User: The target is a carrier domain-containing protein from Bacillus, possibly just one domain of it: MLDTNNQFIEEKITQIVREVLETNDEINKQLELSELGMDSLASINLIVELEDAFDIVFNDNELLFENFSTIENIIKQIEKLQKNKINN

The starting binder is this nanobody, numbered sequentially along its chain: DVQLVESGGGLVQPGGSLRLSCAASESILSRFAMAWYRQGPGEQRELVAVIFLGGSTMYADSVKGRFTISRDNAKNMVYLLMSNLRPEDTAVYYCNRGRNSPWGQGTQVTVSS

Modelled complex:
Amino acid sequence: MLDTNNQFIEEKITQIVREVLETNDEINKQLELSELGMDSLASINLIVELEDAFDIVFNDNELLFENFSTIENIIKQIEKLQKNKINN
Amino acid sequence: DVQLVESGGGLVQPGGSLRLSCAASESILSRFAMAWYRQGPGEQRELVAVIFLGGSTMYADSVKGRFTISRDNAKNMVYLLMSNLRPEDTAVYYCNRGRNSPWGQGTQVTVSS
Repeated sequence: MLDTNNQFIEEKITQIVREVLETNDEINKQLELSELGMDSLASINLIVELEDAFDIVFNDNELLFENFSTIENIIKQIEKLQKNKINN
Repeated sequence: DVQLVESGGGLVQPGGSLRLSCAASESILSRFAMAWYRQGPGEQRELVAVIFLGGSTMYADSVKGRFTISRDNAKNMVYLLMSNLRPEDTAVYYCNRGRNSPWGQGTQVTVSS
């Protein structure tokens, strides 16, 4: 079901965020990642790693740091792109 | 089995310039974002620059204004133009799609007088 797939996606995103932030802490998916020290370099790393891990390509209009500001926003971006690839 | 080949490294004096090249045997460079990473002695590999498929570029603050990443789809190449090099830029430089994709051998850049 979609809930199991969403849980897998969330866990994968959370792992990438932890690696980028160099932390093992539990991260609330609605927390602004900037409050955990996500700076511009970390944000760039995050975007690159998401494209690699999920085999996706973000368009220029999707390369807004706001879209990657929380785990919840990242989930939305990934689901949107994966949905588009499945329909093709 | 190596699909990425970095080249253009060498020994330069502080303030010097180098252009690194990244070649691939397949069309990976024209279908995905590509990044340059570097790893200094005893350090972890760090992202330096990225060029996204749409052409947008982003840089680590430590190299912004000094390094320029570019892509030539006709030649299937990605480049890193490094200017005003400092001893702190000494590292093995790698191009890659991301940390979990296979790595090439890298190219050594040494900035020393």

Where does it sit?

Reply: Every structure and outcome here is computed, not measured. The site combines hydrophobic target residues, including I44, I47, V48, V57, L63 and F65, with the acidic E49, E51, D52, D55 and D60. The binder's CDR2 covers much of the hydrophobic part, helped by framework L47, while CDR3 meets target E49, D52 and D55. This design is the current lead until a mutant beats it.

User: Binder F52, in CDR2, rests against target I47, E51 and L63, and G98, in CDR3, grazes V48, E49 and D52. Does F52W with G98S hurt predicted binding?

Reply: Yes, predicted binding weakens. W52 keeps those neighbours and hydrogen-bonds to E51, and S98 hydrogen-bonds to D52. However, binder R97 loses its salt bridge to D55, and S101 a hydrogen bond to D52. The gains may not offset the losses, though neither mutation can be singled out.

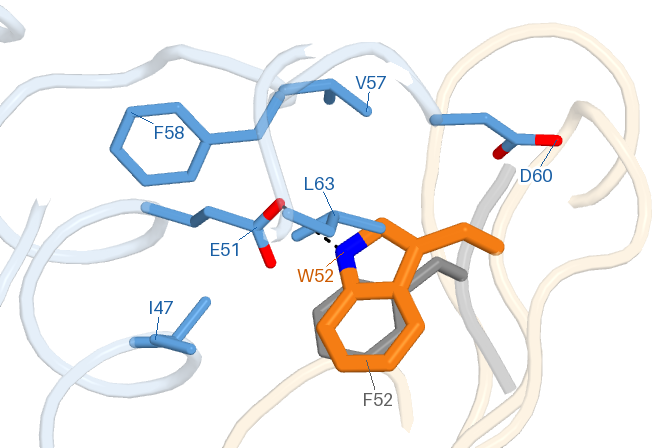
F52W near target I47, E51 and L63, with the old side chain gray, the new one orange and target residues blue. In every panel, a dashed line is a polar contact in that particular model; only those that persist from model to model count as bonds in the text.

User: R97, in the binder's CDR3, forms salt bridges with target D52 and D55. What consequence does R97Y have?

Reply: Predicted binding becomes much weaker, and no reliable bound arrangement emerges. Tyrosine has no positive charge, so it probably cannot replace arginine against these carboxylates.

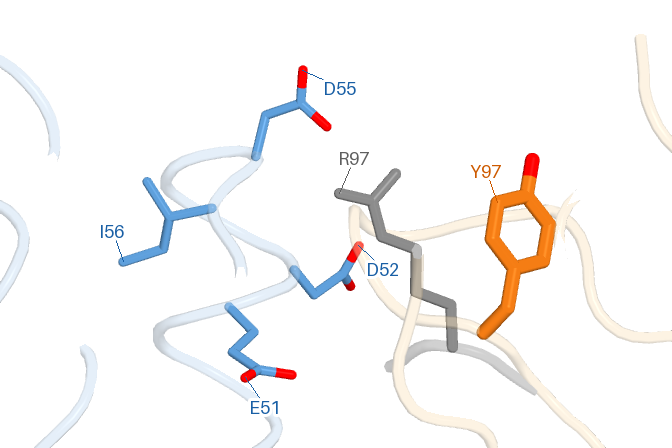
R97Y overlaid on the lead's pose, near target D52 and D55.

User: Suppose R97Y were introduced with R99P. Besides R97's salt bridges, that involves binder R99, which lies against target E49 and hydrogen-bonds to it through the backbone. What would happen?

Reply: Binding would be expected to weaken sharply, with the pose again uncertain. Proline restricts the backbone and lacks an amide hydrogen, but R97Y alone already causes a large drop, so its own effect is unclear.

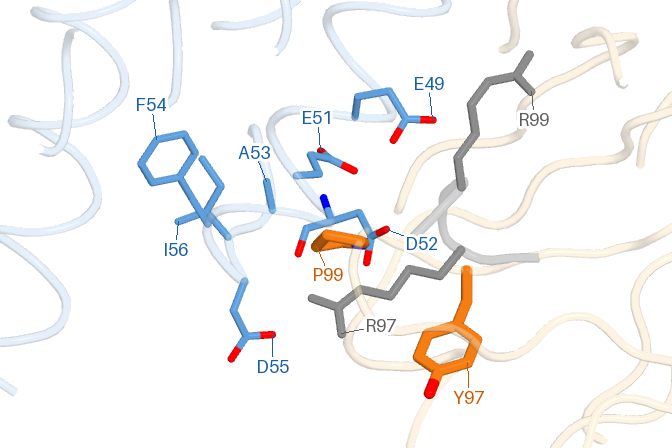
R97Y and R99P overlaid on the lead's pose, near target E49, D52 and D55.

User: Binder A33, in CDR1, just brushes target E51. Would A33G plus R97Q, at the salt-bridging position, be predicted to bind more weakly than the current lead, or more strongly?

Reply: The prediction is far weaker, and the binder cannot be placed with confidence. Glutamine can hydrogen-bond but is neutral, which fits a need for charge at 97. A33G may contribute too.

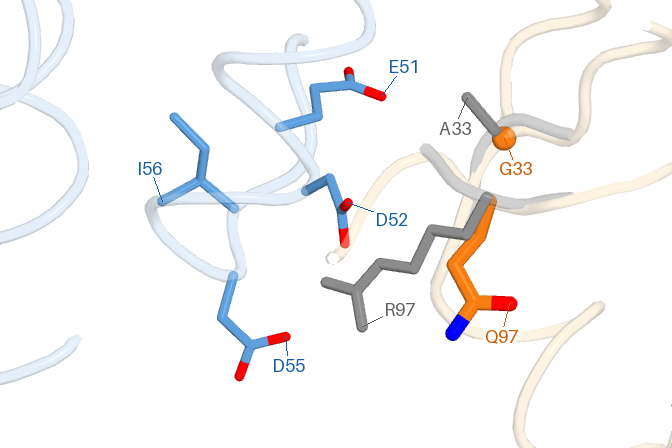
A33G and R97Q overlaid on the lead's pose, near target E51, D52 and D55.

User: Binder R31, in CDR1, has only slight contact with target V57, as does CDR2's Y59 with I44. Does R31F with Y59F hurt modelled binding?

Reply: Yes, the prediction is much poorer, with no dependable pose. The pair removes a charge near an acidic surface and a hydroxyl, but such marginal contacts do not explain the drop.

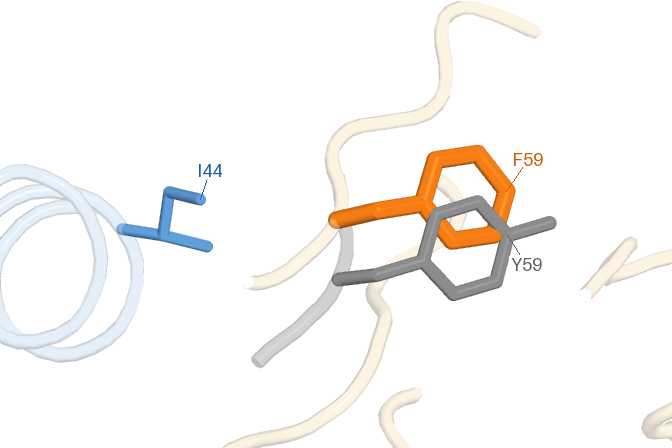
Y59F beside target I44.

User: What consequence does R31W with F52L have, given R31's light touch on target V57 and F52's contacts with I47, E51 and L63?

Reply: Modelled binding falls steeply, and the complex is uncertain. Leucine may cover that patch less well than a flat ring, though losing R31 could also matter.

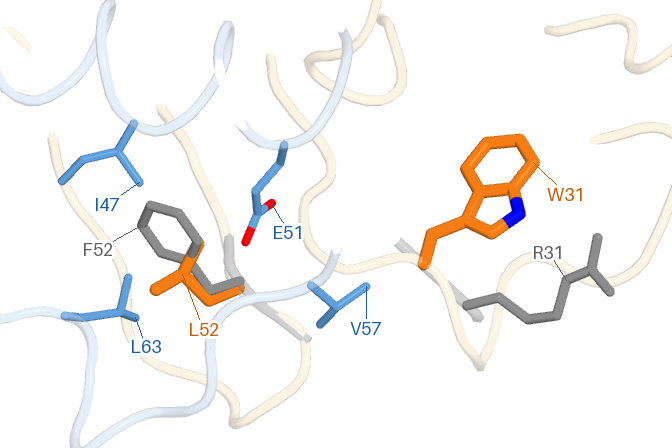
R31W and F52L overlaid on the lead's pose, near target I47, E51, V57 and L63.

User: Binder G54, in CDR2, scarcely reaches target D60. Suppose G54R were introduced?

Reply: Binding would be expected to improve, so this becomes the current lead. R54 lies along target V57 and N59 and hydrogen-bonds to N59, plausibly because its long side chain reaches a loop that glycine leaves uncovered.

Other contacts shift. Binder R31 takes over the D55 salt bridge from R97, L47 trades target V48 for L41, F52 gains V48, and S101 loses a hydrogen bond to D52.

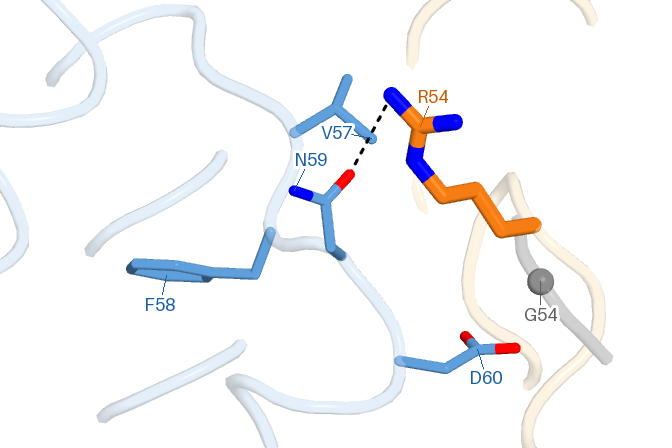
G54R beside target V57, N59 and D60.

User: Binder A33 starts out just brushing target E51. Would the A33Y mutant be expected to bind more weakly than the current lead, or more strongly?

Reply: Much more weakly, as modelled, with no trustworthy pose. There may be too little room for a bulky ring beside the target helix.

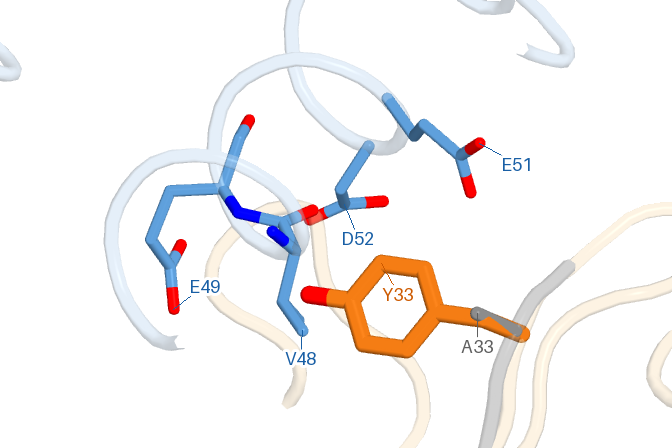
A33Y overlaid on the lead's pose, near target V48, E51 and D52.

User: Binder R97 now pairs with target D52, which CDR3's S101 only grazes. Does R97K with S101R hurt computed binding?

Reply: Yes, it is predicted to. R101 settles against D52 and forms a salt bridge, but K97 keeps only faint contact with V48 and D52. The new bridge apparently does not make up for replacing R97.

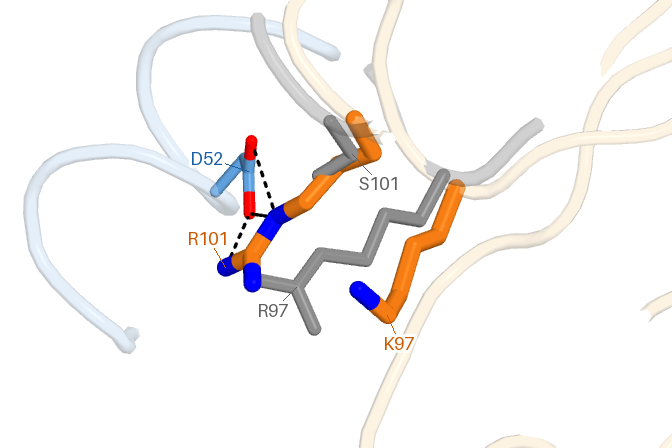
R97K and S101R around target D52.

User: Binder F52 now contacts target I47, V48, E51 and L63, while CDR3's N100 lightly touches E19 and E49. What consequence does F52M with N100H have?

Reply: Predicted binding becomes far weaker, without a well-defined complex. Flexible methionine may be a poor substitute for the rigid ring, but N100H's share is unknown.

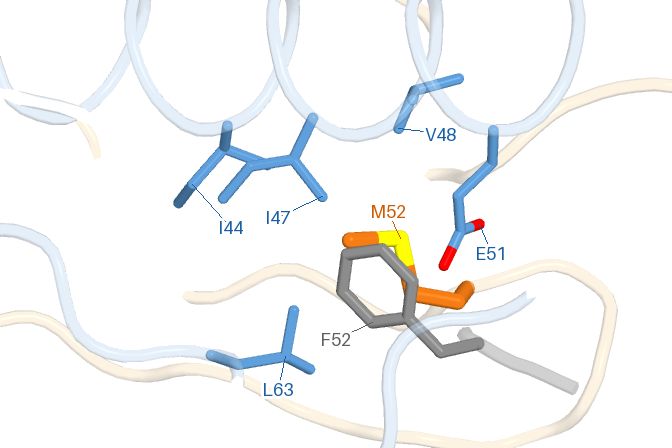
F52M among target I47, V48, E51 and L63.

User: Binder L53, in CDR2, sits against target V57, and G98 skims V48, E49 and D52. Suppose L53V and G98S were introduced?

Reply: Predicted binding would improve, and both carry into the current lead. V53 still meets V57, and S98 nestles against D52 with a hydrogen bond, although binder R31 loses its bridge to D55. A small hydroxyl suits a nearby carboxylate, but G98S also appears in the F52W mutant, whose predicted binding falls, and neither mutation is tested alone.

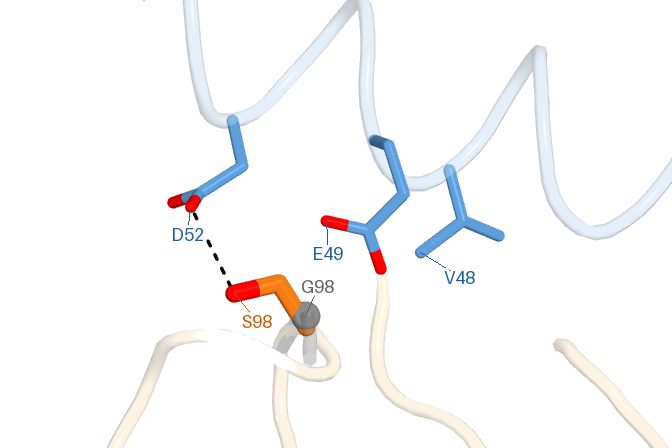
G98S beside target V48, E49 and D52.

User: Binder F52 covers target I47, V48, E51 and L63. R99 now hydrogen-bonds to N45, alongside its packing and backbone bond with E49. Would predicted binding be weaker or stronger with F52L and R99G?

Reply: Far weaker in the prediction, and the pose is unresolved. Leucine lacks the ring, while glycine removes R99's side chain and may loosen CDR3. Either could be responsible.

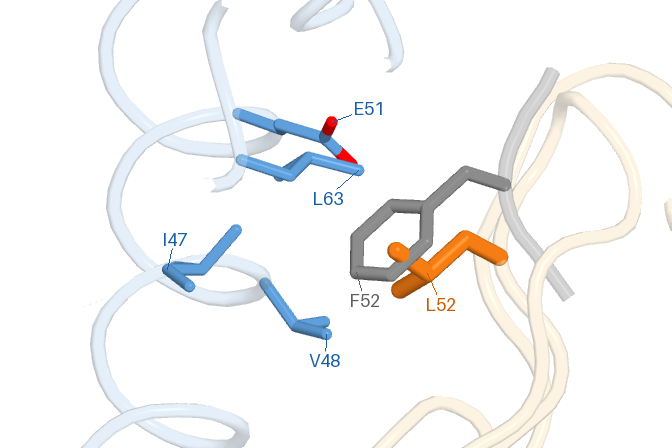
F52L among target I47, V48, E51 and L63.

User: Binder V53 touches target V57, and M58, also in CDR2, lies against I44, I47, L63 and F65. Does V53A with M58D hurt predicted binding?

Reply: Yes, severely in the prediction. A53 still reaches V57 and binder V50 picks up I44, but D58 retains only I44. M58D is the likelier cause, since it puts a short, charged side chain on a hydrophobic patch.

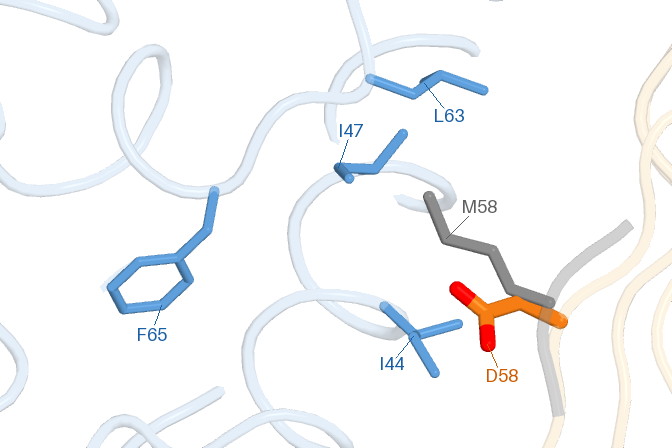
M58D near target I44, I47, L63 and F65.

User: Binder L29, in CDR1, makes no consistent target contact, and S101 grazes D52. What consequence does L29V with S101R have?

Reply: Predicted binding becomes stronger, and both join the current lead. V29 also has no consistent contact, while R101 forms a salt bridge with D52. Unlike in the R97K pairing, R97 remains, so the bridge probably adds to an intact arrangement. An indirect effect of L29V remains possible.

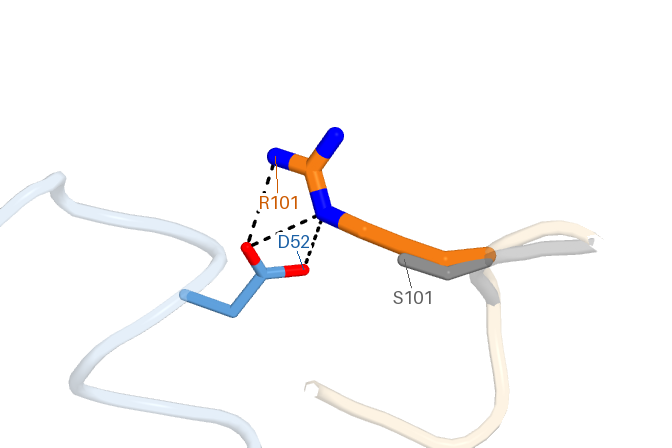
S101R beside target D52.

User: Suppose F52I were introduced alone, replacing the binder's ring against target I47, V48, E51 and L63?

Reply: Modelled binding would weaken greatly. I52 only skims D60 and L63, and binder M58 loses I47, L63 and F65, though V50 gains I44. This suggests hydrophobicity is not enough: phenylalanine's shape seems to support the neighbouring packing too.

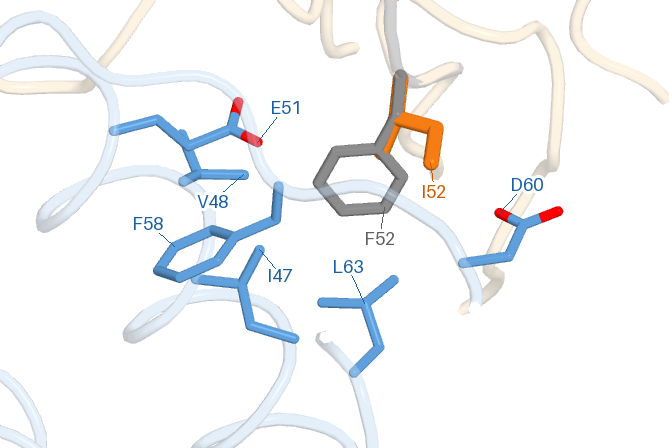
F52I near target I47, V48, E51, D60 and L63.

User: Binder R97 still bridges to target D52. Would R97K alone be predicted to bind more weakly than the current lead, or more strongly?

Reply: More weakly, as computed. K97 keeps the salt bridge, so the contacts do not explain the loss. Both lysine mutants drop less than those with neutral replacements, suggesting that charge helps and that arginine's broad guanidinium group offers something more.

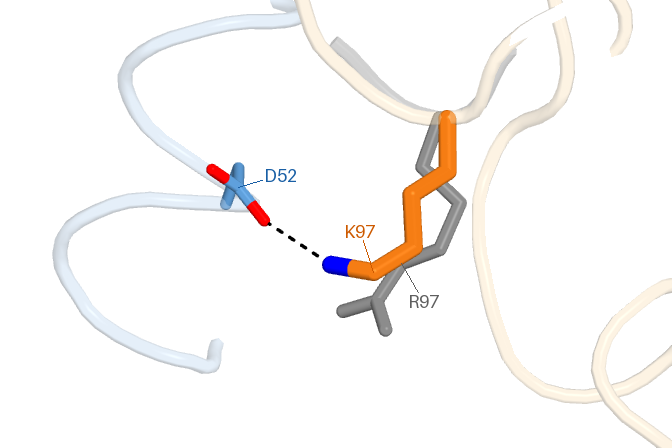
R97K beside target D52.

User: Which design comes out best overall?

Reply: The one carrying L29V, L53V, G54R, G98S and S101R. It is predicted to bind far better than the start, with a confidently modelled interface.

Its sequence is: DVQLVESGGGLVQPGGSLRLSCAASESIVSRFAMAWYRQGPGEQRELVAVIFVRGSTMYADSVKGRFTISRDNAKNMVYLLMSNLRPEDTAVYYCNRSRNRPWGQGTQVTVSS

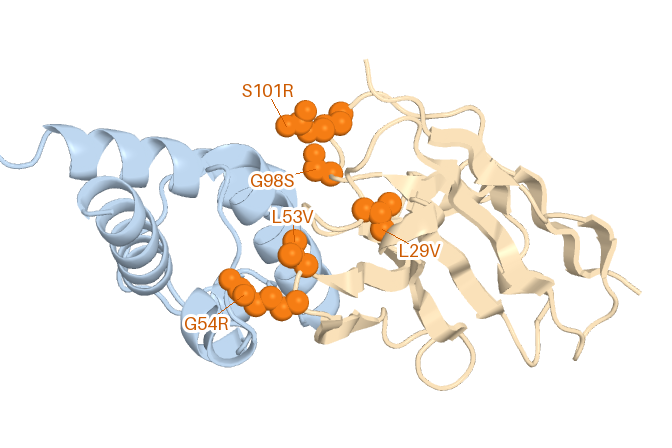
The whole final complex, with the target pale blue, the binder pale orange and side chains that differ from the start as orange spheres.

User: What does this target want from a binder?

Reply: The predictions favor hydrophobic coverage flanked by positive and hydrogen-bonding groups. Binder F52 supplies a ring against target I47, V48, E51 and L63, and M58 a long nonpolar chain against I44, I47, L63 and F65. Binder L47, V50 and V53 extend that coverage. At the target's loop, R54 hydrogen-bonds to N59, and nearby S56 bonds to D60.

Target D52 is the polar focus. The predictions favor arginine at binder 97, supported by S98 and R101, although those two improve predicted binding only in paired mutations. Binder R99 holds target E49.

They disfavor replacing R97, even with lysine, swapping F52 for isoleucine, or putting tyrosine at 33. Other replacements for F52, aspartate at 58, aromatics at 31, and proline or glycine at 99 also look unfavorable, though each is seen only alongside another mutation.